The binder covered a surface of D-aminoacyl-tRNA deacylase from the TACK group where helices presented both hydrophobic and polar side chains, bordered by strands and lysine-bearing loops. A 91-residue minibinder, it met this surface with four strands and a connecting loop.

Target sequence: MIQDKFMILLVASLKDIAGMNIVHQLITNYPFKQTKESTTKNPIYYSCINNKKVLLKIIKEEITNTQNLPESFKNLNLIVFISRHCSSSGKPTFSVHTPGNINMAQMGGLPKTLSISPAQTMQNALKALEYLRDGSKLDFEVSYECTHHGPSLNIPTMFIELGSSKTQWHNSKAAKIVAHAAIHAISKFNISKKTAAIGIGGTHYNRKFTNLALNSDTIFGHIIPKYLIQYLDSEILNQCREKTLEKIDSSILDWKGIKSSDKPQLLKALKDINLPYKKI

Starting binder: MSDLEQIALALEKLLKLKNGSIQLNLVDEETGDILFVSLLKKGDEWSILVINNDNDPDDDDIYRRFYRLTSEEVRKILSDPELMEKVFGRK

Predicted starting complex, target first:
Amino acid sequence: MIQDKFMILLVASLKDIAGMNIVHQLITNYPFKQTKESTTKNPIYYSCINNKKVLLKIIKEEITNTQNLPESFKNLNLIVFISRHCSSSGKPTFSVHTPGNINMAQMGGLPKTLSISPAQTMQNALKALEYLRDGSKLDFEVSYECTHHGPSLNIPTMFIELGSSKTQWHNSKAAKIVAHAAIHAISKFNISKKTAAIGIGGTHYNRKFTNLALNSDTIFGHIIPKYLIQYLDSEILNQCREKTLEKIDSSILDWKGIKSSDKPQLLKALKDINLPYKKI
Amino acid sequence: MSDLEQIALALEKLLKLKNGSIQLNLVDEETGDILFVSLLKKGDEWSILVINNDNDPDDDDIYRRFYRLTSEEVRKILSDPELMEKVFGRK
Repeated sequence: MIQDKFMILLVASLKDIAGMNIVHQLITNYPFKQTKESTTKNPIYYSCINNKKVLLKIIKEEITNTQNLPESFKNLNLIVFISRHCSSSGKPTFSVHTPGNINMAQMGGLPKTLSISPAQTMQNALKALEYLRDGSKLDFEVSYECTHHGPSLNIPTMFIELGSSKTQWHNSKAAKIVAHAAIHAISKFNISKKTAAIGIGGTHYNRKFTNLALNSDTIFGHIIPKYLIQYLDSEILNQCREKTLEKIDSSILDWKGIKSSDKPQLLKALKDINLPYKKI
Repeated sequence: MSDLEQIALALEKLLKLKNGSIQLNLVDEETGDILFVSLLKKGDEWSILVINNDNDPDDDDIYRRFYRLTSEEVRKILSDPELMEKVFGRK
């Protein structure tokens, strides 16, 4: 019997101690093995998880400098980057986001070019992170991040991250949680008929959007922080809609998290692309 | 202190603990080559991941070794410089 399977790529960078700590947890706790077809010097780990082909690749490059990564693979359906999160606050954090650049490409990727957001998969990862954090009694935040940095790929792509400083990156209990949450999200990956929203406003770590995703059926594709709203025109907003795996049927505006001077242009751009919005 | 000496100290430390973990990211400052060693210990069971690269711009090789060992096997490796080199040495 021939069965179509989704092909999912997990990626970590050798330069990223948190990512590598998570890789060790993946290999230890799940049946990843080297395939016969990948017996070259740079072997790829393989596992079958809930009828999905899951590949695990370790790269030498910075994880944001990966525009050419898909050239080595056929028919990828999802890329999940496993990485550290850095924050000057040092606050312990589990997070997810889609890569892409609303404006300038300051850290990998292409300017004004987004990756495809897997909104349902990010919500599944976020809920798993919350559940496992609570079960382990770790004092970690669980949050979306806004869409940012590279790569900019034409494949559904997300990051799942362990942060936000060296202490957390070395925390093997936290790394295990990220590994399990990534596998949970991958195991549930499917082409969803569920609709998603574009999140607009607030800080890089929007608590309102995170709480909606954790406590309801609302899912977010791209999330745009306050300081980037001035760059949202009809073209970028249409890209946010088109580069989401799920159908986008609305925008959700964190109204007080939007500068008053940006509101008229934002509402006009949303109207120009016929995208309804909801204020929260 | 050499890479193998640092790894031996990490093994000795974990052998004294019932459970524990240590990660070493050993970077050659001249070449940029990375030797990543991750040690997970739960009771008598060890999971050990060793990854190194050759930071040659003409060669993108990453060498991976993964071991599931008992503490007895770890003590044997620790006591034998040739086994230490084989298990943990840069490829």

All structures and binding effects described here were computed, not measured. Each trial made one substitution in the baseline, meaning the best binder so far.

## Trial 1: Phe36

After changing phenylalanine 36 to leucine, predicted affinity fell far below that of the starting design, which remained the baseline. On the binder's second strand, the ring had rested against target Ile17 and Met20. The variant could not be placed reliably on the target, so no new contacts were available to explain the loss.

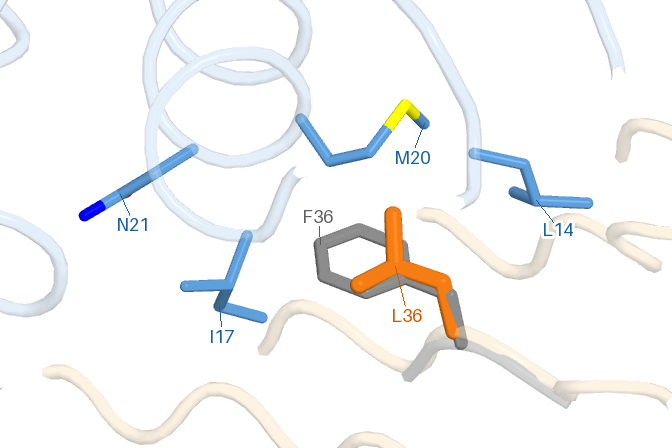
Phenylalanine 36 (gray) to leucine (orange), overlaid on the earlier design's pose, with target Leu14, Ile17, Met20 and Asn21 (blue). Only one of the repeated predictions is pictured each time, with dashes for its possible hydrogen bonds; the discussion ignores those that don't recur across predictions.

## Trial 2: Gln23

This trial examined glutamine 23 to isoleucine, and predicted binding was enhanced. Glutamine had hydrogen-bonded to target His170 and Ser172 and touched Asn21. Isoleucine gave up those bonds and packed against Asn21 and His170. Its branched, nonpolar side chain may have suited both this packing and the binder's first strand. The variant became the baseline.

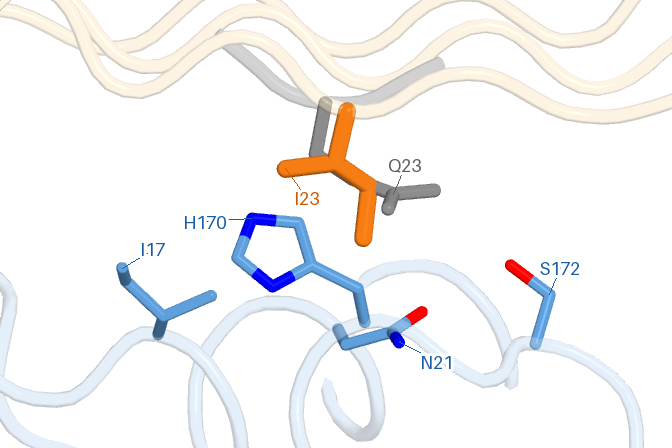
Glutamine 23 to isoleucine, with target Ile17, Asn21, His170 and Ser172.

## Trial 3: Asn53

Changing asparagine 53 to alanine left the binder holding more tightly, by prediction, and was carried forward. Asparagine had touched target Leu14 and Lys60, whereas alanine reached only Lys60. Binder Asp61 also lost its salt bridge to target Lys41. These losses did not explain the improvement.

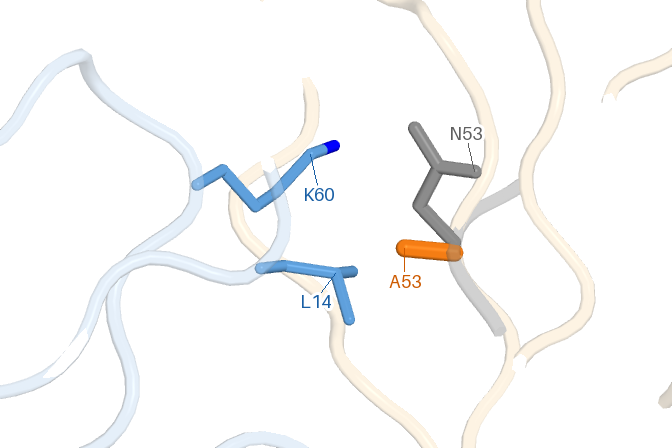
Asparagine 53 to alanine, with target Leu14 and Lys60.

## Trial 4: Leu40

When leucine 40 to serine was modeled, the complex was destabilized, so the baseline stood. Leucine had reached from the second strand to target His24 and Thr28, but serine only grazed His24. Binder Leu49 also lost contact with target Ile27. Serine probably offered too little nonpolar surface to cover this helix.

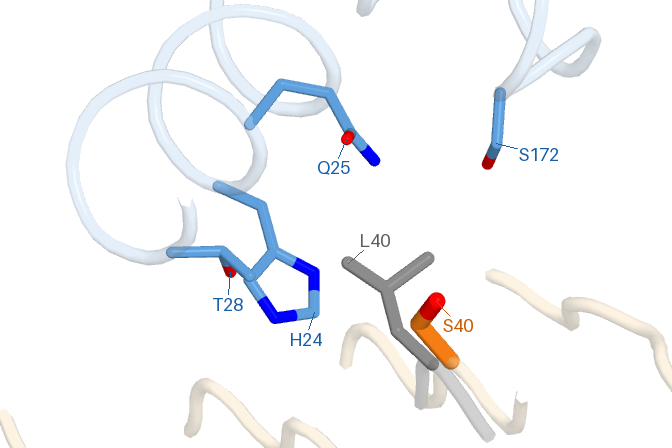
Leucine 40 to serine, with target His24, Gln25, Thr28 and Ser172.

## Trial 5: Asp61

With aspartate 61 changed to lysine, binding was expected to stay about level with the baseline, which was kept. Both side chains lay against target Lys41, and the aspartate had no salt bridge to lose at this stage. Charge seemed to matter little at this loop position.

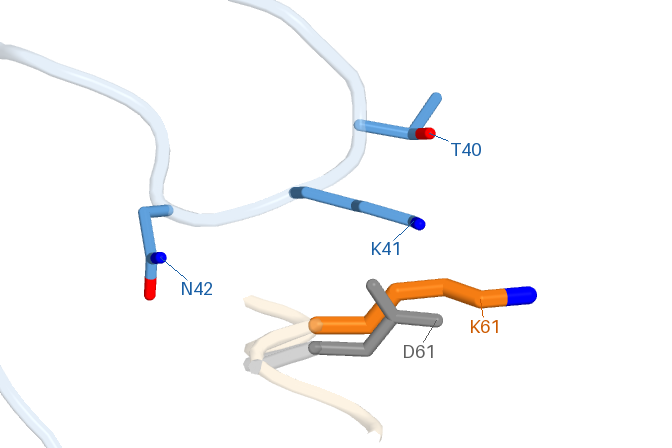
Aspartate 61 to lysine, with target Thr40, Lys41 and Asn42.

## Trial 6: Ile48

Owing to the change of isoleucine 48 to arginine, the modeled complex weakened greatly, and isoleucine stayed. Either residue only brushed target His24, so direct contacts did not account for the effect. Side chains alternate sides along a strand, and binder Ser47 and Leu49 faced the target. Position 48 therefore probably pointed into the binder's core, where a charge would be costly.

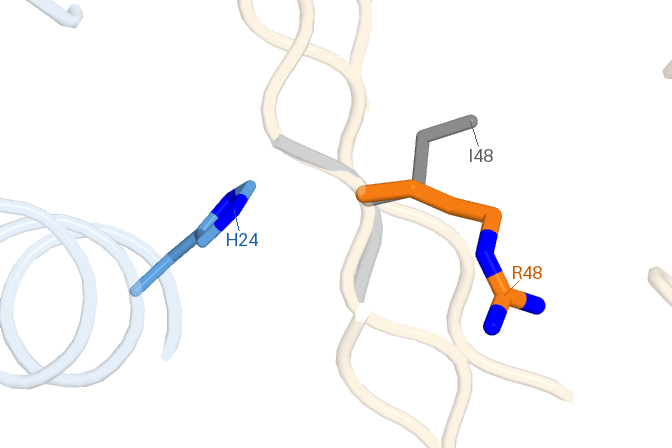
Isoleucine 48 to arginine, with target His24.

## Trial 7: Leu39

Following the change of leucine 39 to glutamine, predicted affinity dropped sharply, and the baseline was retained. Leucine had made only marginal contact with target His24, yet the variant had no dependable bound arrangement. A polar amide here may have disturbed the hydrophobic packing that supported the binder's second strand.

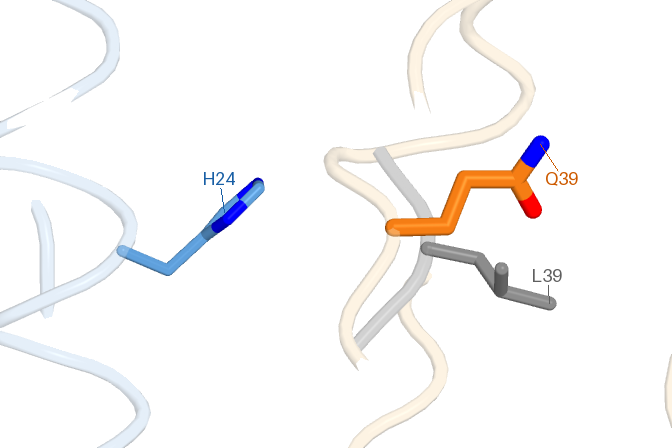
Leucine 39 to glutamine, with target His24.

## Trial 8: Ser38

Next came serine 38 to histidine, which diminished predicted binding and was set aside. Serine, on the second strand, had touched and hydrogen-bonded to target His24. Histidine did both and also reached target Asn21, while binder Asn25 lost contact with target Ile17. The larger side chain may have fitted less comfortably against the helix.

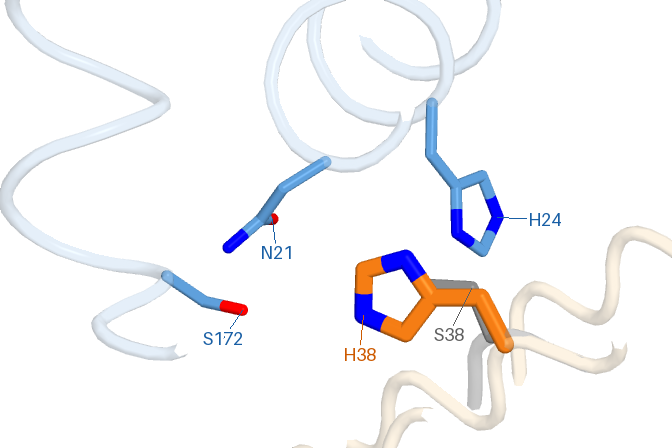
Serine 38 to histidine, with target Asn21, His24 and Ser172.

## Trial 9: Asp60

Changing aspartate 60 to threonine was predicted to leave the binder holding about as tightly, and was not adopted. This loop aspartate had made a backbone hydrogen bond to target Asn42 but sat near the like-charged target Glu61. Threonine did neither and scarcely reached target Lys60. Relief of repulsion may have offset the lost bond.

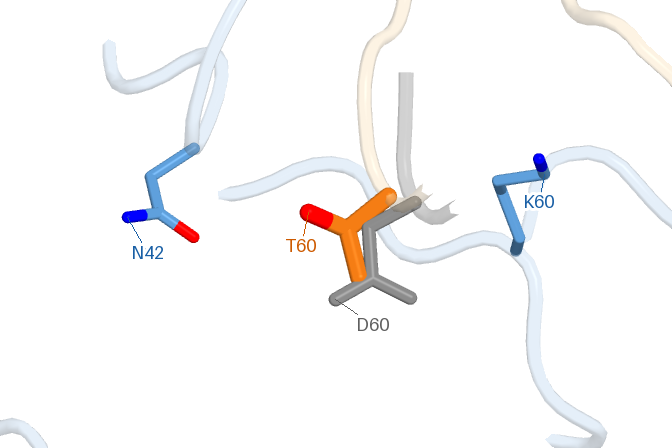
Aspartate 60 to threonine, with target Asn42 and Lys60.

## Trial 10: Arg64

When arginine 64 to valine was modeled, the complex was stabilized, giving a new baseline. Arginine, on the fourth strand, had lain against target Pro43 and Tyr45 and hydrogen-bonded to the Pro43 backbone. Valine kept the packing and instead formed a backbone-to-backbone hydrogen bond with target Thr40. Nearby, binder Asp61 gained a salt bridge to target Lys41 and a hydrogen bond to target Asn42. Valine favors extended backbones and may have helped the strand settle alongside this target loop.

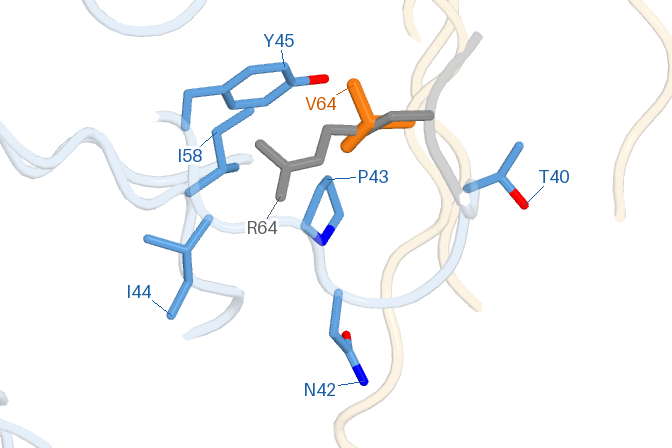
Arginine 64 to valine, with target Thr40, Asn42, Pro43 and Tyr45.

## Trial 11: Ser38

With serine 38 changed to aspartate, binding was expected to decrease relative to the baseline, so serine stayed. Both residues touched and hydrogen-bonded to target His24, leaving no obvious cause in the contacts. Taken with the histidine result, this suggested a preference for a small, neutral side chain.

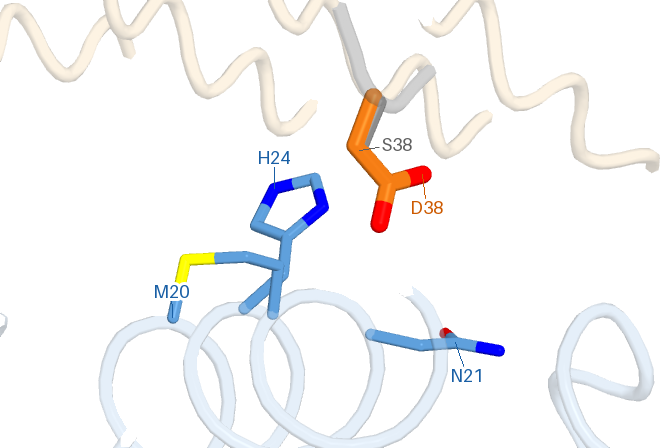
Serine 38 to aspartate, with target Met20, Asn21 and His24.

## Trial 12: Asp61

On changing aspartate 61 to alanine, the modeled complex stayed about as stable, and the baseline was unchanged. Alanine still touched target Lys41 but lost the salt bridge to it and the hydrogen bond to target Asn42. Such polar contacts often add little because water competes for them, which would also fit the earlier lysine result.

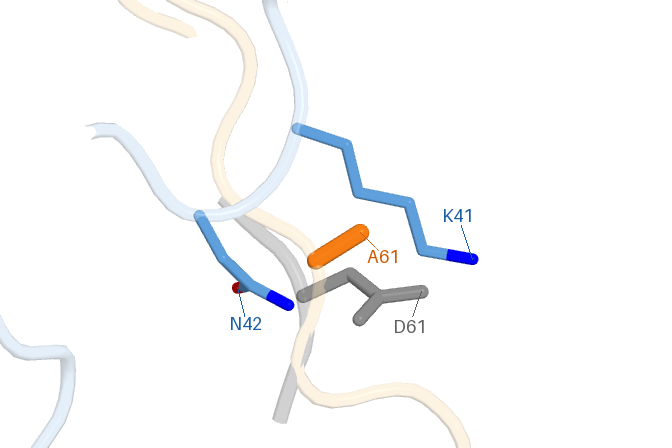
Aspartate 61 to alanine, with target Lys41 and Asn42.

## Trial 13: Asn25

After changing asparagine 25 to tyrosine, predicted affinity was roughly maintained, and asparagine was kept. Both residues reached from the first strand to target Ile17. Tyrosine added a hydrogen bond to the backbone of target Leu14, apparently without net benefit.

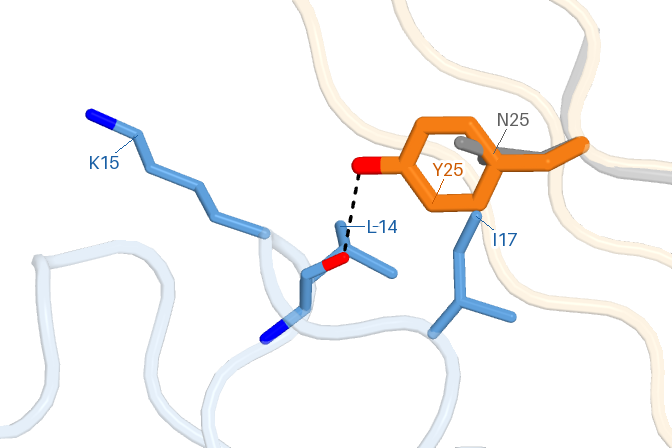
Asparagine 25 to tyrosine, with target Leu14, Lys15 and Ile17.

## Trial 14: Phe36

This trial examined phenylalanine 36 to arginine. Predicted binding was diminished, and the baseline stood. Arginine gave up the ring's contact with target Met20, instead lying against target Lys15 and hydrogen-bonding to the backbone of target Leu14. Trading hydrophobic contact for a positive charge beside a lysine was probably unfavorable.

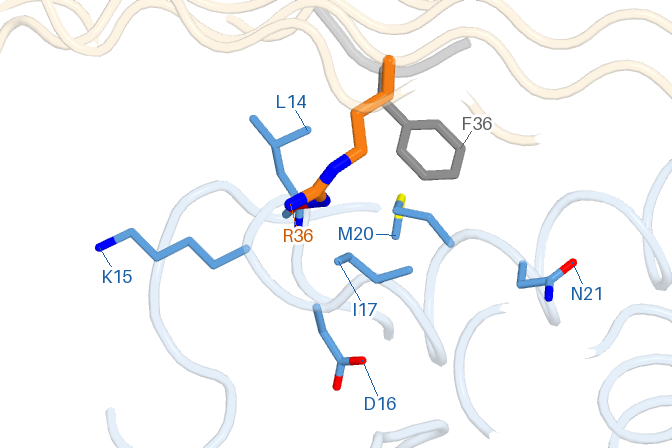
Phenylalanine 36 to arginine, with target Leu14, Lys15, Ile17 and Met20.

## Trial 15: Phe36

Changing phenylalanine 36 to valine left predicted binding about as tight, so phenylalanine remained. Valine preserved the contact with target Met20 and added target Ile17, and binder Ile23 now reached both. An aromatic ring thus seemed dispensable. Leucine had fared far worse, but in the starting design, before Ile23 was present. Either that background or valine's preference for strands might explain the difference.

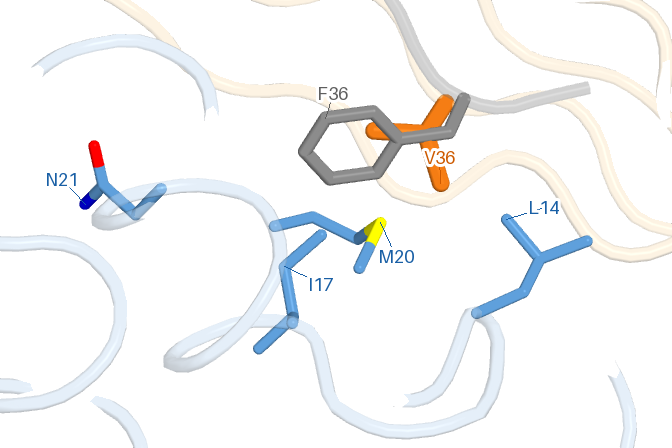
Phenylalanine 36 to valine, with target Leu14, Ile17, Met20 and Asn21.

## What the target wanted

The best design combined glutamine 23 to isoleucine, asparagine 53 to alanine and arginine 64 to valine, and its predicted binding was far better than that of the start.

Final binder: MSDLEQIALALEKLLKLKNGSIILNLVDEETGDILFVSLLKKGDEWSILVINADNDPDDDDIYVRFYRLTSEEVRKILSDPELMEKVFGRK

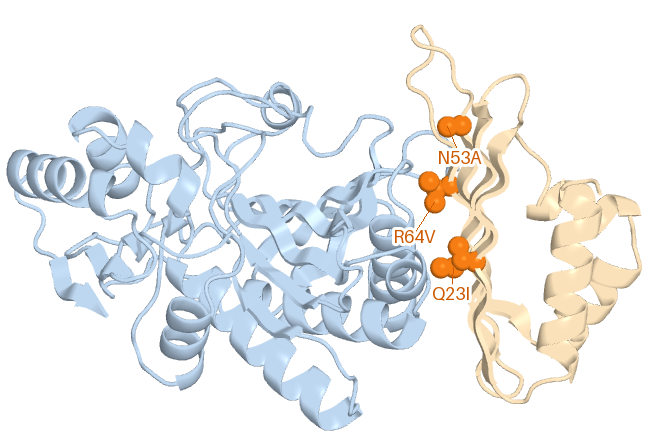
The final complex, with the target pale blue, the binder pale orange and the substituted Ile23, Ala53 and Val64 side chains as orange spheres.

Against the target's helices, the predictions favored binder Ile23 beside target Asn21 and His170, phenylalanine or valine at binder position 36 over target Met20, a small, neutral binder Ser38 at target His24, and hydrophobic binder Leu40 across target His24 and Thr28. Toward the loops, they favored a small alanine at binder position 53 beside target Lys60, and a strand-forming valine at 64 against target Pro43 and Tyr45. Binder positions 25, 60 and 61 tolerated the substitutions tried.

The predictions disfavored arginine at binder position 36, as well as leucine there in the starting design, histidine or aspartate at 38, and serine at 40. They strongly disfavored the polar or charged replacements for binder Leu39 and Ile48, which hardly met the target but probably supported the sheet that did.